The target was a bacterial type II toxin-antitoxin system YafQ family toxin.

Target sequence: MRRAKYTTRFSKDLKREGKSPNNKELELRLQPIIDLLCEDQELPPQLHDHALIGEFLGWRELHVKPDLLLIYKKVGEEWLELLRLGSHSEIFG

Starting nanobody sequence: QLQLVESGGGLVQPGGSLRLSCEASGFDFSGYTMGWYRQAPGKQRELVAFIRSSGSTNYADSVKGRFTISRDNAKNTVYLQMNSLRPEDTAIYYCATVMLDYSSPNPTKFYWGKGTPVTVSS

Modelled complex:
Amino acid sequence: MRRAKYTTRFSKDLKREGKSPNNKELELRLQPIIDLLCEDQELPPQLHDHALIGEFLGWRELHVKPDLLLIYKKVGEEWLELLRLGSHSEIFG
Amino acid sequence: QLQLVESGGGLVQPGGSLRLSCEASGFDFSGYTMGWYRQAPGKQRELVAFIRSSGSTNYADSVKGRFTISRDNAKNTVYLQMNSLRPEDTAIYYCATVMLDYSSPNPTKFYWGKGTPVTVSS
């Protein structure tokens, strides 16, 4: 079972996104998703989990909701690194 | 059917203590993160604390050092010990959990208790 690392950039992203009235109770909402990732379990297909390519090779993206992305990577068998949280434009824009 | 029932709220003087309880039923309690949120009149509902199935905890900055979340999986109960209470802690306190619903377009689904009111006043 992996341990989650909340990177500095992710923590700032989470604070920013949690202030939006469109992202209610975001802190607890993420926990079951993070748990599945740490356990290497199948994700709900609605999350649209997929690998990124090009300059983001090795990173993965899922959709917490249609325009709220969680960017992460798994490091070896021991870690889940949470990298970014935000809209497409915030992360890639 | 999933139910969360809070208790332990009441009127207390500043500096006092209360212990909230939330009894859960209708799901495998030990496998889920449990949280406490609170809502004061005219404000958004805000996180107070959560406790993962592993027992690891997270606290809002405003309550660190004063509040302690814990769980008793044998009793399907999550607790919030509130010490050094201040008037700013006055709110309705809600127990919550989140589950994944694989049949829904929004797969993260919150479940809430009805709340237990806490008033901190002279």
């Amino acid at each position: 079972m992996r341990r989650a690392k909340y990177t500095t950039r992710f923590s700032k992203d989470l604070k920013r996104e949690g202030k939006s009235p469109n992202n209610k109770e975001l802190e607890l909402r993420l926990q079951p998703i993070i748990d599945l990732l740490c356990e290497d379990q199948e994700l709900p297909p609605q999350l649209h989990d997929h690998a990124l390519i090009g300059e983001f090779l090795g990173w993965r993206e899922l959709h917490v909701k249609p325009d709220l992305l969680l960017i992460y990577k798994k490091v070896g068998e021991e870690w889940l690194e949470l990298l970014r949280l935000g809209s497409h434009s915030e992360i890639f824009g | 059917q999933l139910q969360l029932v809070e208790s332990g709220g009441g009127l207390v003087q500043p500096g006092g203590s209360l212990r909230l309880s939330c009894e859960a039923s209708g799901f495998d309690f030990s496998g889920y993160t449990m949280g406490w949120y609170r809502q004061a009149p005219g404000k958004q509902r805000e996180l107070v604390a959560f406790i993962r199935s592993s027992g690891s905890t997270n606290y809002a900055d405003s309550v660190k050092g004063r509040f302690t979340i814990s769980r008793d999986n044998a009793k399907n109960t999550v607790y919030l010990q509130m010490n050094s209470l201040r008037p700013e802690d006055t709110a309705i306190y809600y127990c919550a959990t989140v589950m994944l619903d694989y049949s829904s377009p929004n797969p993260t689904k919150f479940y809430w208790g009805k709340g237990t009111p806490v008033t901190v006043s002279s």

All structures and binding effects here were computed rather than measured, and may be mistaken.

## Mutant 1

The starting nanobody, as the first parent, received R52→F in CDR2 and T108→F in CDR3. R52 had hydrogen-bonded to target Q31, while T108 had hydrogen-bonded to target R29 and touched I33. Computed binding went down. F52 lay against Q31 and F108 reached target L47 and V64, but both positions lost their hydrogen bonds, which the added nonpolar contact probably could not repay.

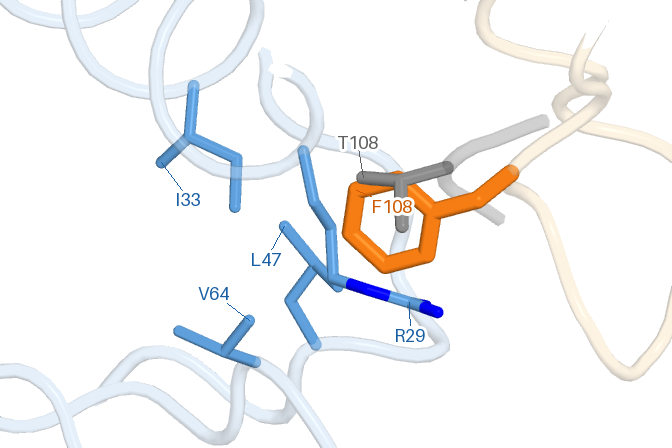
T108→F beside target R29, I33, L47 and V64, with the old side chain gray, the new one orange and the target residues blue. Here and below, any dashes link polar atoms that lie close in one sampled model; the text counts only contacts that most of the models share.

## Mutant 2

P107→I and F110→T altered two CDR3 rings, the proline resting on target Q46 and L47 and the phenylalanine covering target E25, L28 and R29. Predicted affinity fell sharply. No reliable complex could be modelled, so the contacts offered no explanation.

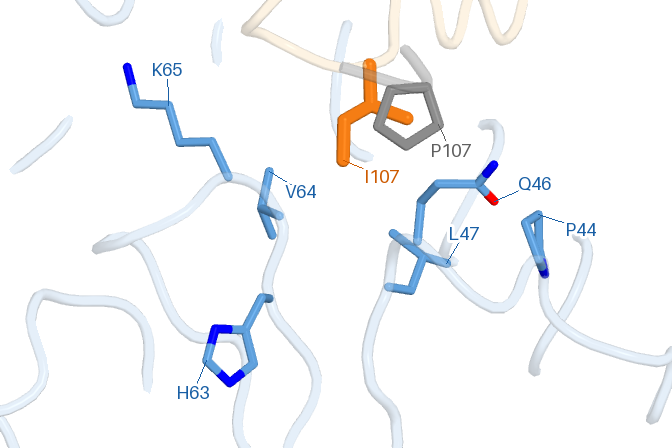
P107→I near target P44, Q46, L47 and V64.

## Mutant 3

Y102→F removed a hydroxyl from CDR3, and F110→Y added one. Y102 had lain on target P44 and hydrogen-bonded to Q46 and the E42 backbone; F110 had covered target E25, L28 and R29. Computed binding went far down, and the nanobody's placement became uncertain. Losing the hydroxyl's likely bond to E42 may have contributed.

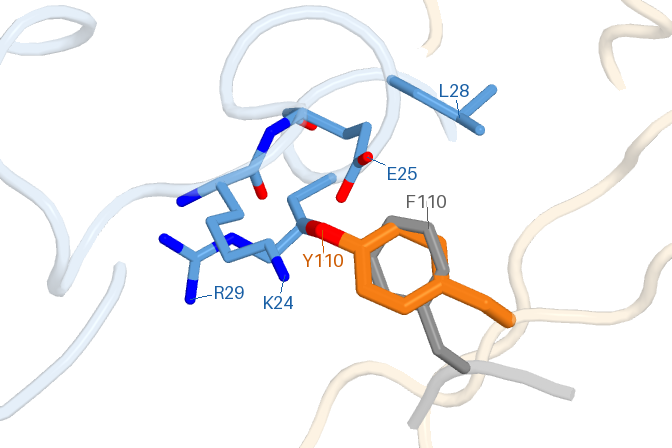
F110→Y beside target K24, E25, L28 and R29.

## Mutant 4

S53→K put a charge at a CDR2 position with no lasting target contact, and F110→V shrank the CDR3 side chain over target E25, L28 and R29. Predicted affinity rose, and this mutant became the parent.

K53 formed a salt bridge with target E39, while V110 kept E25 and R29 but released L28. Binder N58 gained a hydrogen bond to target E27, although losses elsewhere included the salt bridge from framework R45 to target E25. The long lysine plausibly helped by reaching an acid too distant for serine, but neither substitution was tested alone.

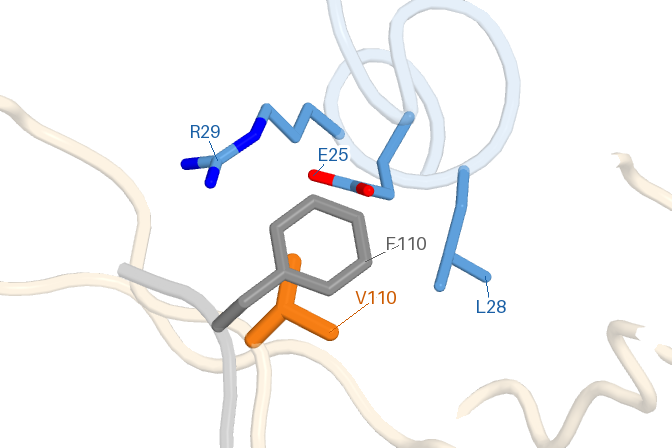
F110→V beside target E25, L28 and R29.

## Mutant 5

In CDR3, Y102→Q replaced the ring on target P44, and V110→W enlarged the residue against target E25 and R29. The result was a large fall in predicted affinity. Q102 still touched P44 and W110 reached target L28, but binder T108 lost its hydrogen bonds to R29 and binder L100 left target L36. The bulky indole may have unseated the neighbouring loop.

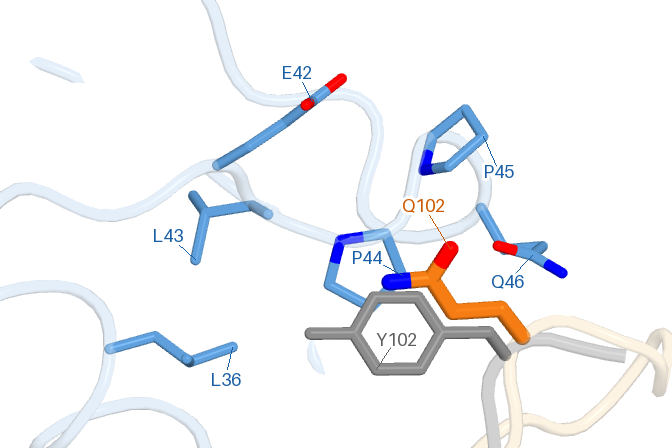
Y102→Q near target E42, P44, P45 and Q46.

## Mutant 6

T33→H in CDR1 accompanied F50→H and N58→H in CDR2 and V98→I in CDR3. On the target, T33 had touched Q31, F50 had covered E27 and Q31, N58 had hydrogen-bonded to E27, and V98 had met L28 and P32. Computed binding went down steeply.

H33 gained a hydrogen bond to target D35 and I98 reached target R29, but H50 left Q31 and H58 only grazed E27. The backbone of binder D101 also lost its bond to target Q46. These losses apparently outweighed the gains.

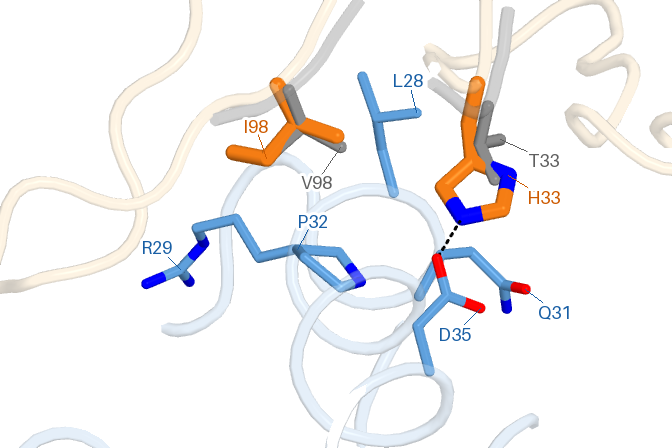
V98→I and T33→H beside target L28, R29, Q31, P32 and D35.

## Mutant 7

R52→L replaced the CDR2 hydrogen-bond partner of target Q31. In CDR3, Y102→R, P107→Y and V110→N changed the residues touching, respectively, target P44, the Q46 and L47 pair, and the E25 and R29 pair. Predicted affinity fell greatly. With no dependable structure, the loss could not be traced to any one substitution.

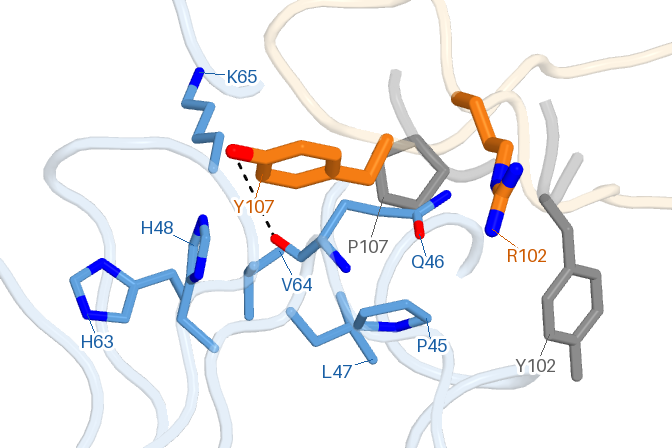
P107→Y and Y102→R near target P45, Q46, L47 and V64.

## Mutant 8

T33→S in CDR1 and F50→H in CDR2 changed two neighbours of target Q31, the latter also touching E27. In CDR3, L100→W and Y102→L changed the residues that together covered target P32, L36 and P44. Computed binding went down by a wide margin.

W100 spread onto target I33 and L47, and L102 retained P44, but the nanobody shifted. Binder S33, H50 and R52 all engaged target D35, while hydrogen bonds to Q31 and E27 disappeared. The new contacts probably came at the price of a poorer overall fit.

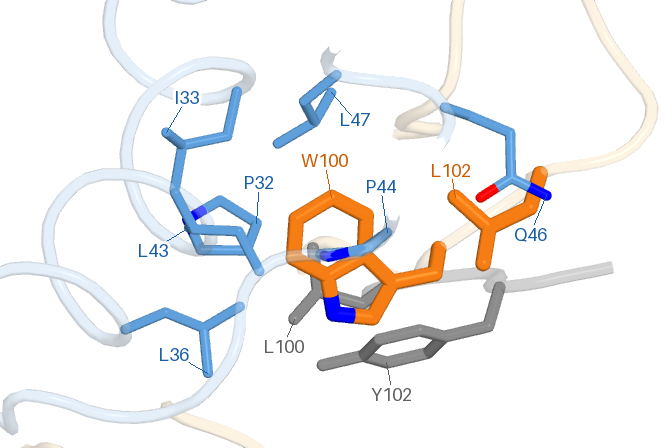
L100→W and Y102→L among target P32, I33, L36, P44, Q46 and L47.

## Mutant 9

Within CDR3, L100→I moved the branch point of a side chain on target P32 and L36, and N106→D charged a position that had no stable partner. Predicted affinity rose, and both substitutions were carried forward.

I100 added target P44 to the leucine's contacts, and D106 formed a salt bridge with target R29. Binder R52 also gained a hydrogen bond to target Y6, while binder N58 lost its bond to target E27. A better fit to the nonpolar patch, the new charge pair, or both could account for the gain.

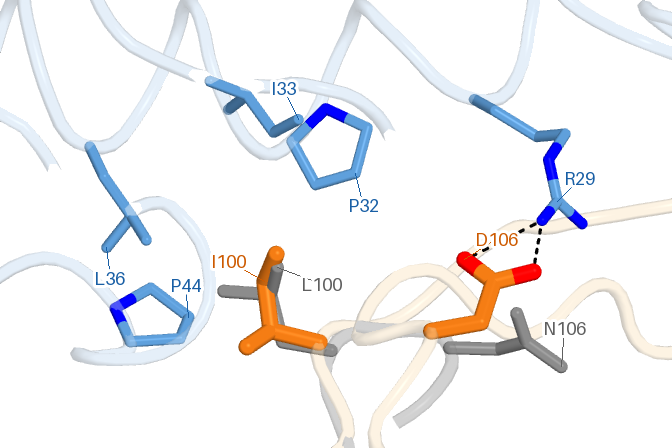
L100→I and N106→D beside target R29, P32, L36 and P44.

## Mutant 10

K53→R exchanged the CDR2 residue paired with target E39, and T108→N replaced the CDR3 threonine bonded to target R29 and resting on I33. Computed binding went down markedly. R53 bridged to both target D35 and E39, and N108 remained hydrogen-bonded to R29 but lost I33. Extra polar contacts may have been a poor trade for the packing of threonine's methyl group.

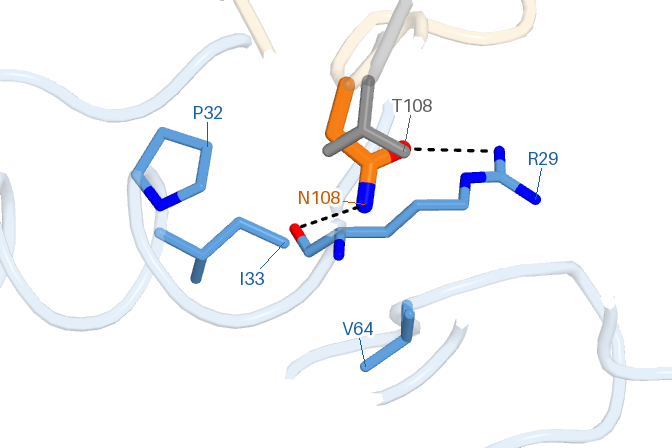
T108→N beside target R29, P32, I33 and V64.

## Mutant 11

The CDR3 substitutions V98→W and S103→Q enlarged a valine seated against target L28, R29 and P32 and a serine that skimmed target Q46. Predicted affinity fell a long way, and no trustworthy binding geometry emerged. Tryptophan may simply have been too large for a position so close to the target helix.

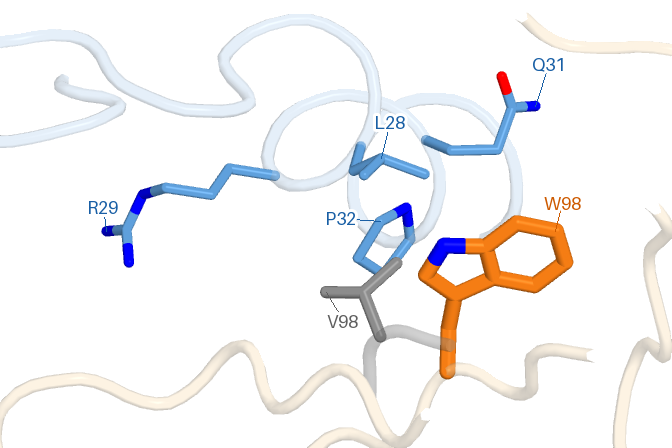
V98→W beside target L28, R29, Q31 and P32.

## Mutant 12

Two reversions, K53→S in CDR2 and I100→L in CDR3, came with P105→G and V110→E in CDR3. On the target, K53 had paired with E39, I100 had covered P32, L36 and P44, P105 had brushed Q46, and V110 had met E25 and R29. Computed binding went far down. The complex could not be placed with confidence, but serine could not keep the salt bridge, and glutamate beside E25 would probably be repelled.

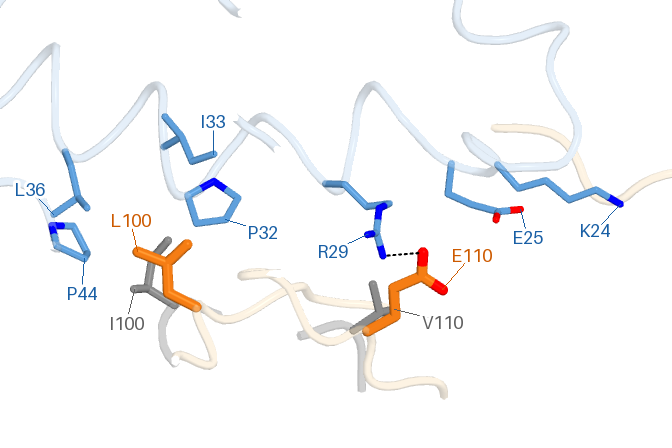
I100→L and V110→E near target E25, R29, P32, L36 and P44.

## Mutant 13

T33→N changed the CDR1 contact with target Q31, and Y102→P replaced the CDR3 tyrosine that lay on target P44 and hydrogen-bonded to E42 and Q46. Predicted affinity fell heavily, leaving no credible model of the complex. Proline lacks both the aromatic ring and a backbone amide hydrogen, so it could have disrupted packing and hydrogen bonding together.

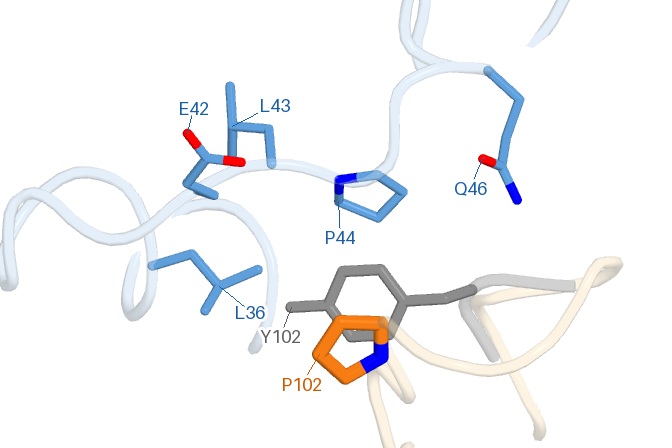
Y102→P, laid onto the parent's pose, near target E42, P44 and Q46.

## Mutant 14

R52→Q in CDR2 was combined with V98→A, P107→G and T108→V in CDR3. On the target, R52 had hydrogen-bonded to Y6 and Q31, and V98 had touched L28, R29 and P32. P107 had rested on target P44, Q46 and L47, and T108 had engaged R29 and I33. Computed binding went up, making this mutant the parent.

Q52 preserved the bonds to Y6 and Q31, A98 still met L28 and P32, and G107 made only glancing contact. V108 gave up the hydroxyl's bond to R29 but kept the backbone bond, retained I33 and added P32. Valine has nearly the shape of threonine and may have suited this largely nonpolar site better, though its share of the gain was not isolated.

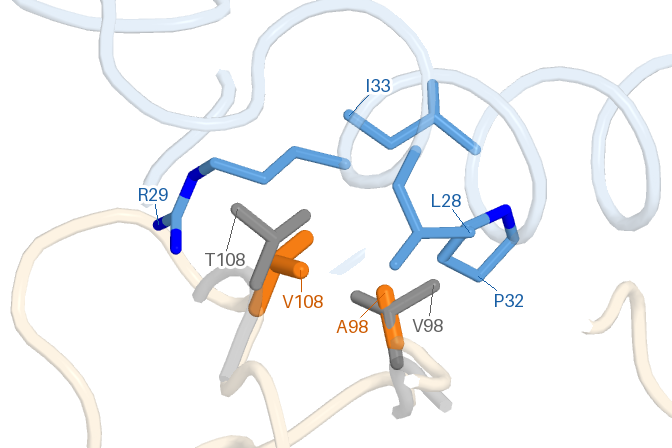
T108→V and V98→A beside target L28, R29, P32 and I33.

## Mutant 15

This mutant carried T33→N in CDR1, F50→E in CDR2, and S103→Q and D106→E in CDR3. T33 and F50 had touched target Q31, with F50 also on E27; S103 had grazed target Q46, and D106 had paired with R29. Predicted affinity fell.

N33, Q103 and E106 kept the old contacts, but E50 placed a negative charge near target E27, and binder Q52 lost its hydrogen bonds. Repulsion between the two glutamates was a likely cause.

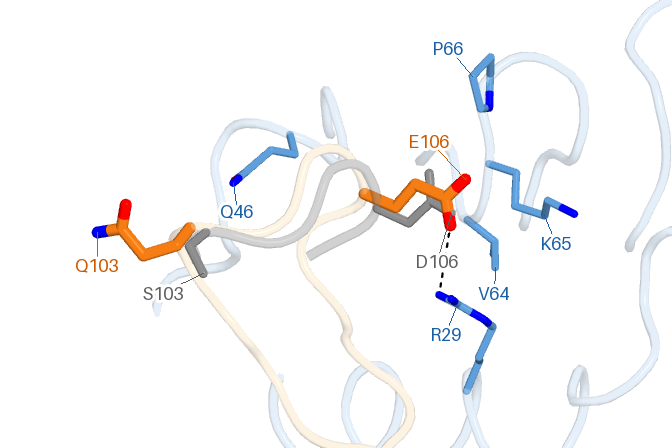
D106→E and S103→Q near target R29, Q46 and K65.

## Mutant 16

In CDR3, G107→A added a methyl group where glycine had skimmed target P44 and Q46, and K109→R changed a residue with no persistent contact. Computed binding was essentially unchanged, and the parent was retained. A107 settled against target P44, Q46 and L47, R109 stayed unengaged, and binder Y102 lost target P45. Extra packing at position 107 seemed to offer little net benefit.

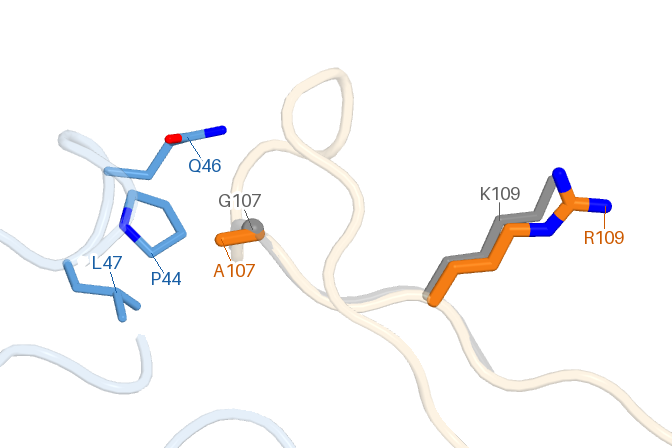
G107→A and K109→R with target P44, Q46 and L47.

## Mutant 17

M99→T, I100→F, S103→A and D106→Q all lay in CDR3. M99 and S103 had lightly touched target P32 and Q46, respectively; I100 had covered target P32, L36 and P44, and D106 had paired with R29. A steep fall in predicted affinity followed.

F100 added target I33, but Q106 offered R29 only a hydrogen bond, and binder Q52 lost its bond to target Y6. The missing salt bridge, the bulkier ring, or both were probably responsible.

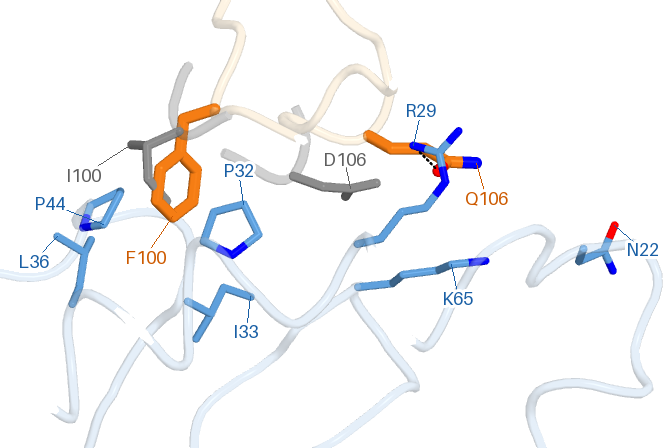
I100→F and D106→Q beside target R29, P32, I33, L36 and P44.

## Mutant 18

Y102→K and V108→Y replaced two CDR3 residues whose backbones had bonded to target Q46 and R29, respectively. Y102 had also covered target P44 and P45, and V108 had lain against R29, P32 and I33. Computed binding went down sharply. K102 scarcely reached Q46, Y108 touched only R29, and both backbone bonds were gone, suggesting that the loop no longer sat closely on the target.

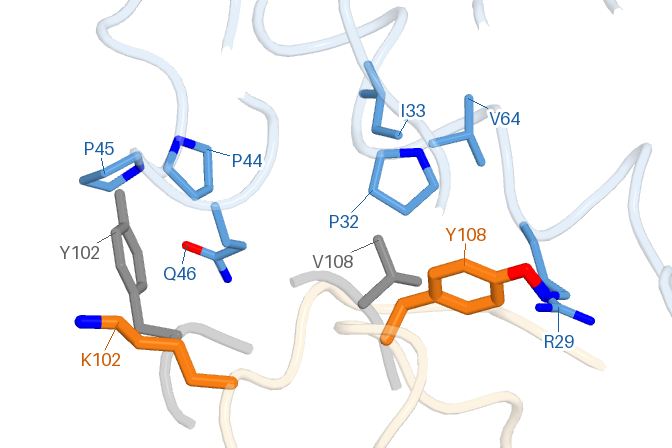
V108→Y and Y102→K near target R29, P32, I33, P44, P45 and Q46.

## The resulting design

Mutant 14 was the best overall, with predicted affinity far above that of the starting nanobody. It carried R52→Q, S53→K, V98→A, L100→I, N106→D, P107→G, T108→V and F110→V.

Final sequence: QLQLVESGGGLVQPGGSLRLSCEASGFDFSGYTMGWYRQAPGKQRELVAFIQKSGSTNYADSVKGRFTISRDNAKNTVYLQMNSLRPEDTAIYYCATAMIDYSSPDGVKVYWGKGTPVTVSS

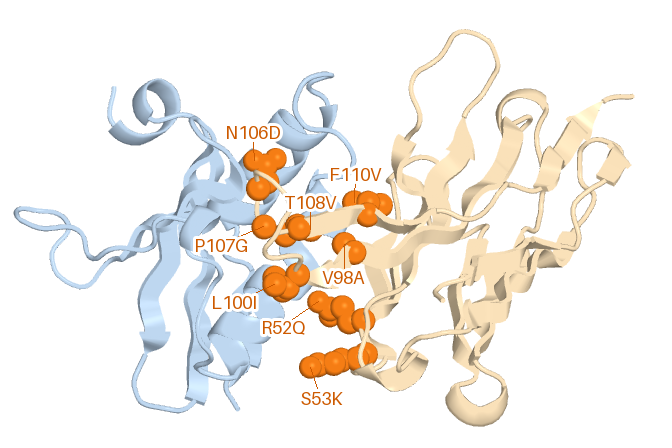
The whole final complex, with the target pale blue, the binder pale orange and the side chains that differ from the start as orange spheres.

The predictions favored a CDR3 lying closely across target L28, P32, I33, L36 and P44, with compact nonpolar side chains at binder positions 98, 100, 108 and 110. Binder Y102 covered target P44 and P45, and every mutant replacing it fared much worse, although always alongside other substitutions. Backbone hydrogen bonds tied binder Y102 and S104 to target Q46, and binder V108 to target R29.

Around this core, the models preferred complementary charges, with binder K53 facing target E39 and binder D106 facing target R29. They also favored phenylalanine at binder position 50 and a hydrogen-bonding side chain at 52 for target Y6 and Q31, while framework Y37 and W112 remained against target E25. They argued against large aromatics at binder positions 98, 100 and 108, acids beside target E25 or E27, and new contacts gained at the expense of the loop's backbone bonds.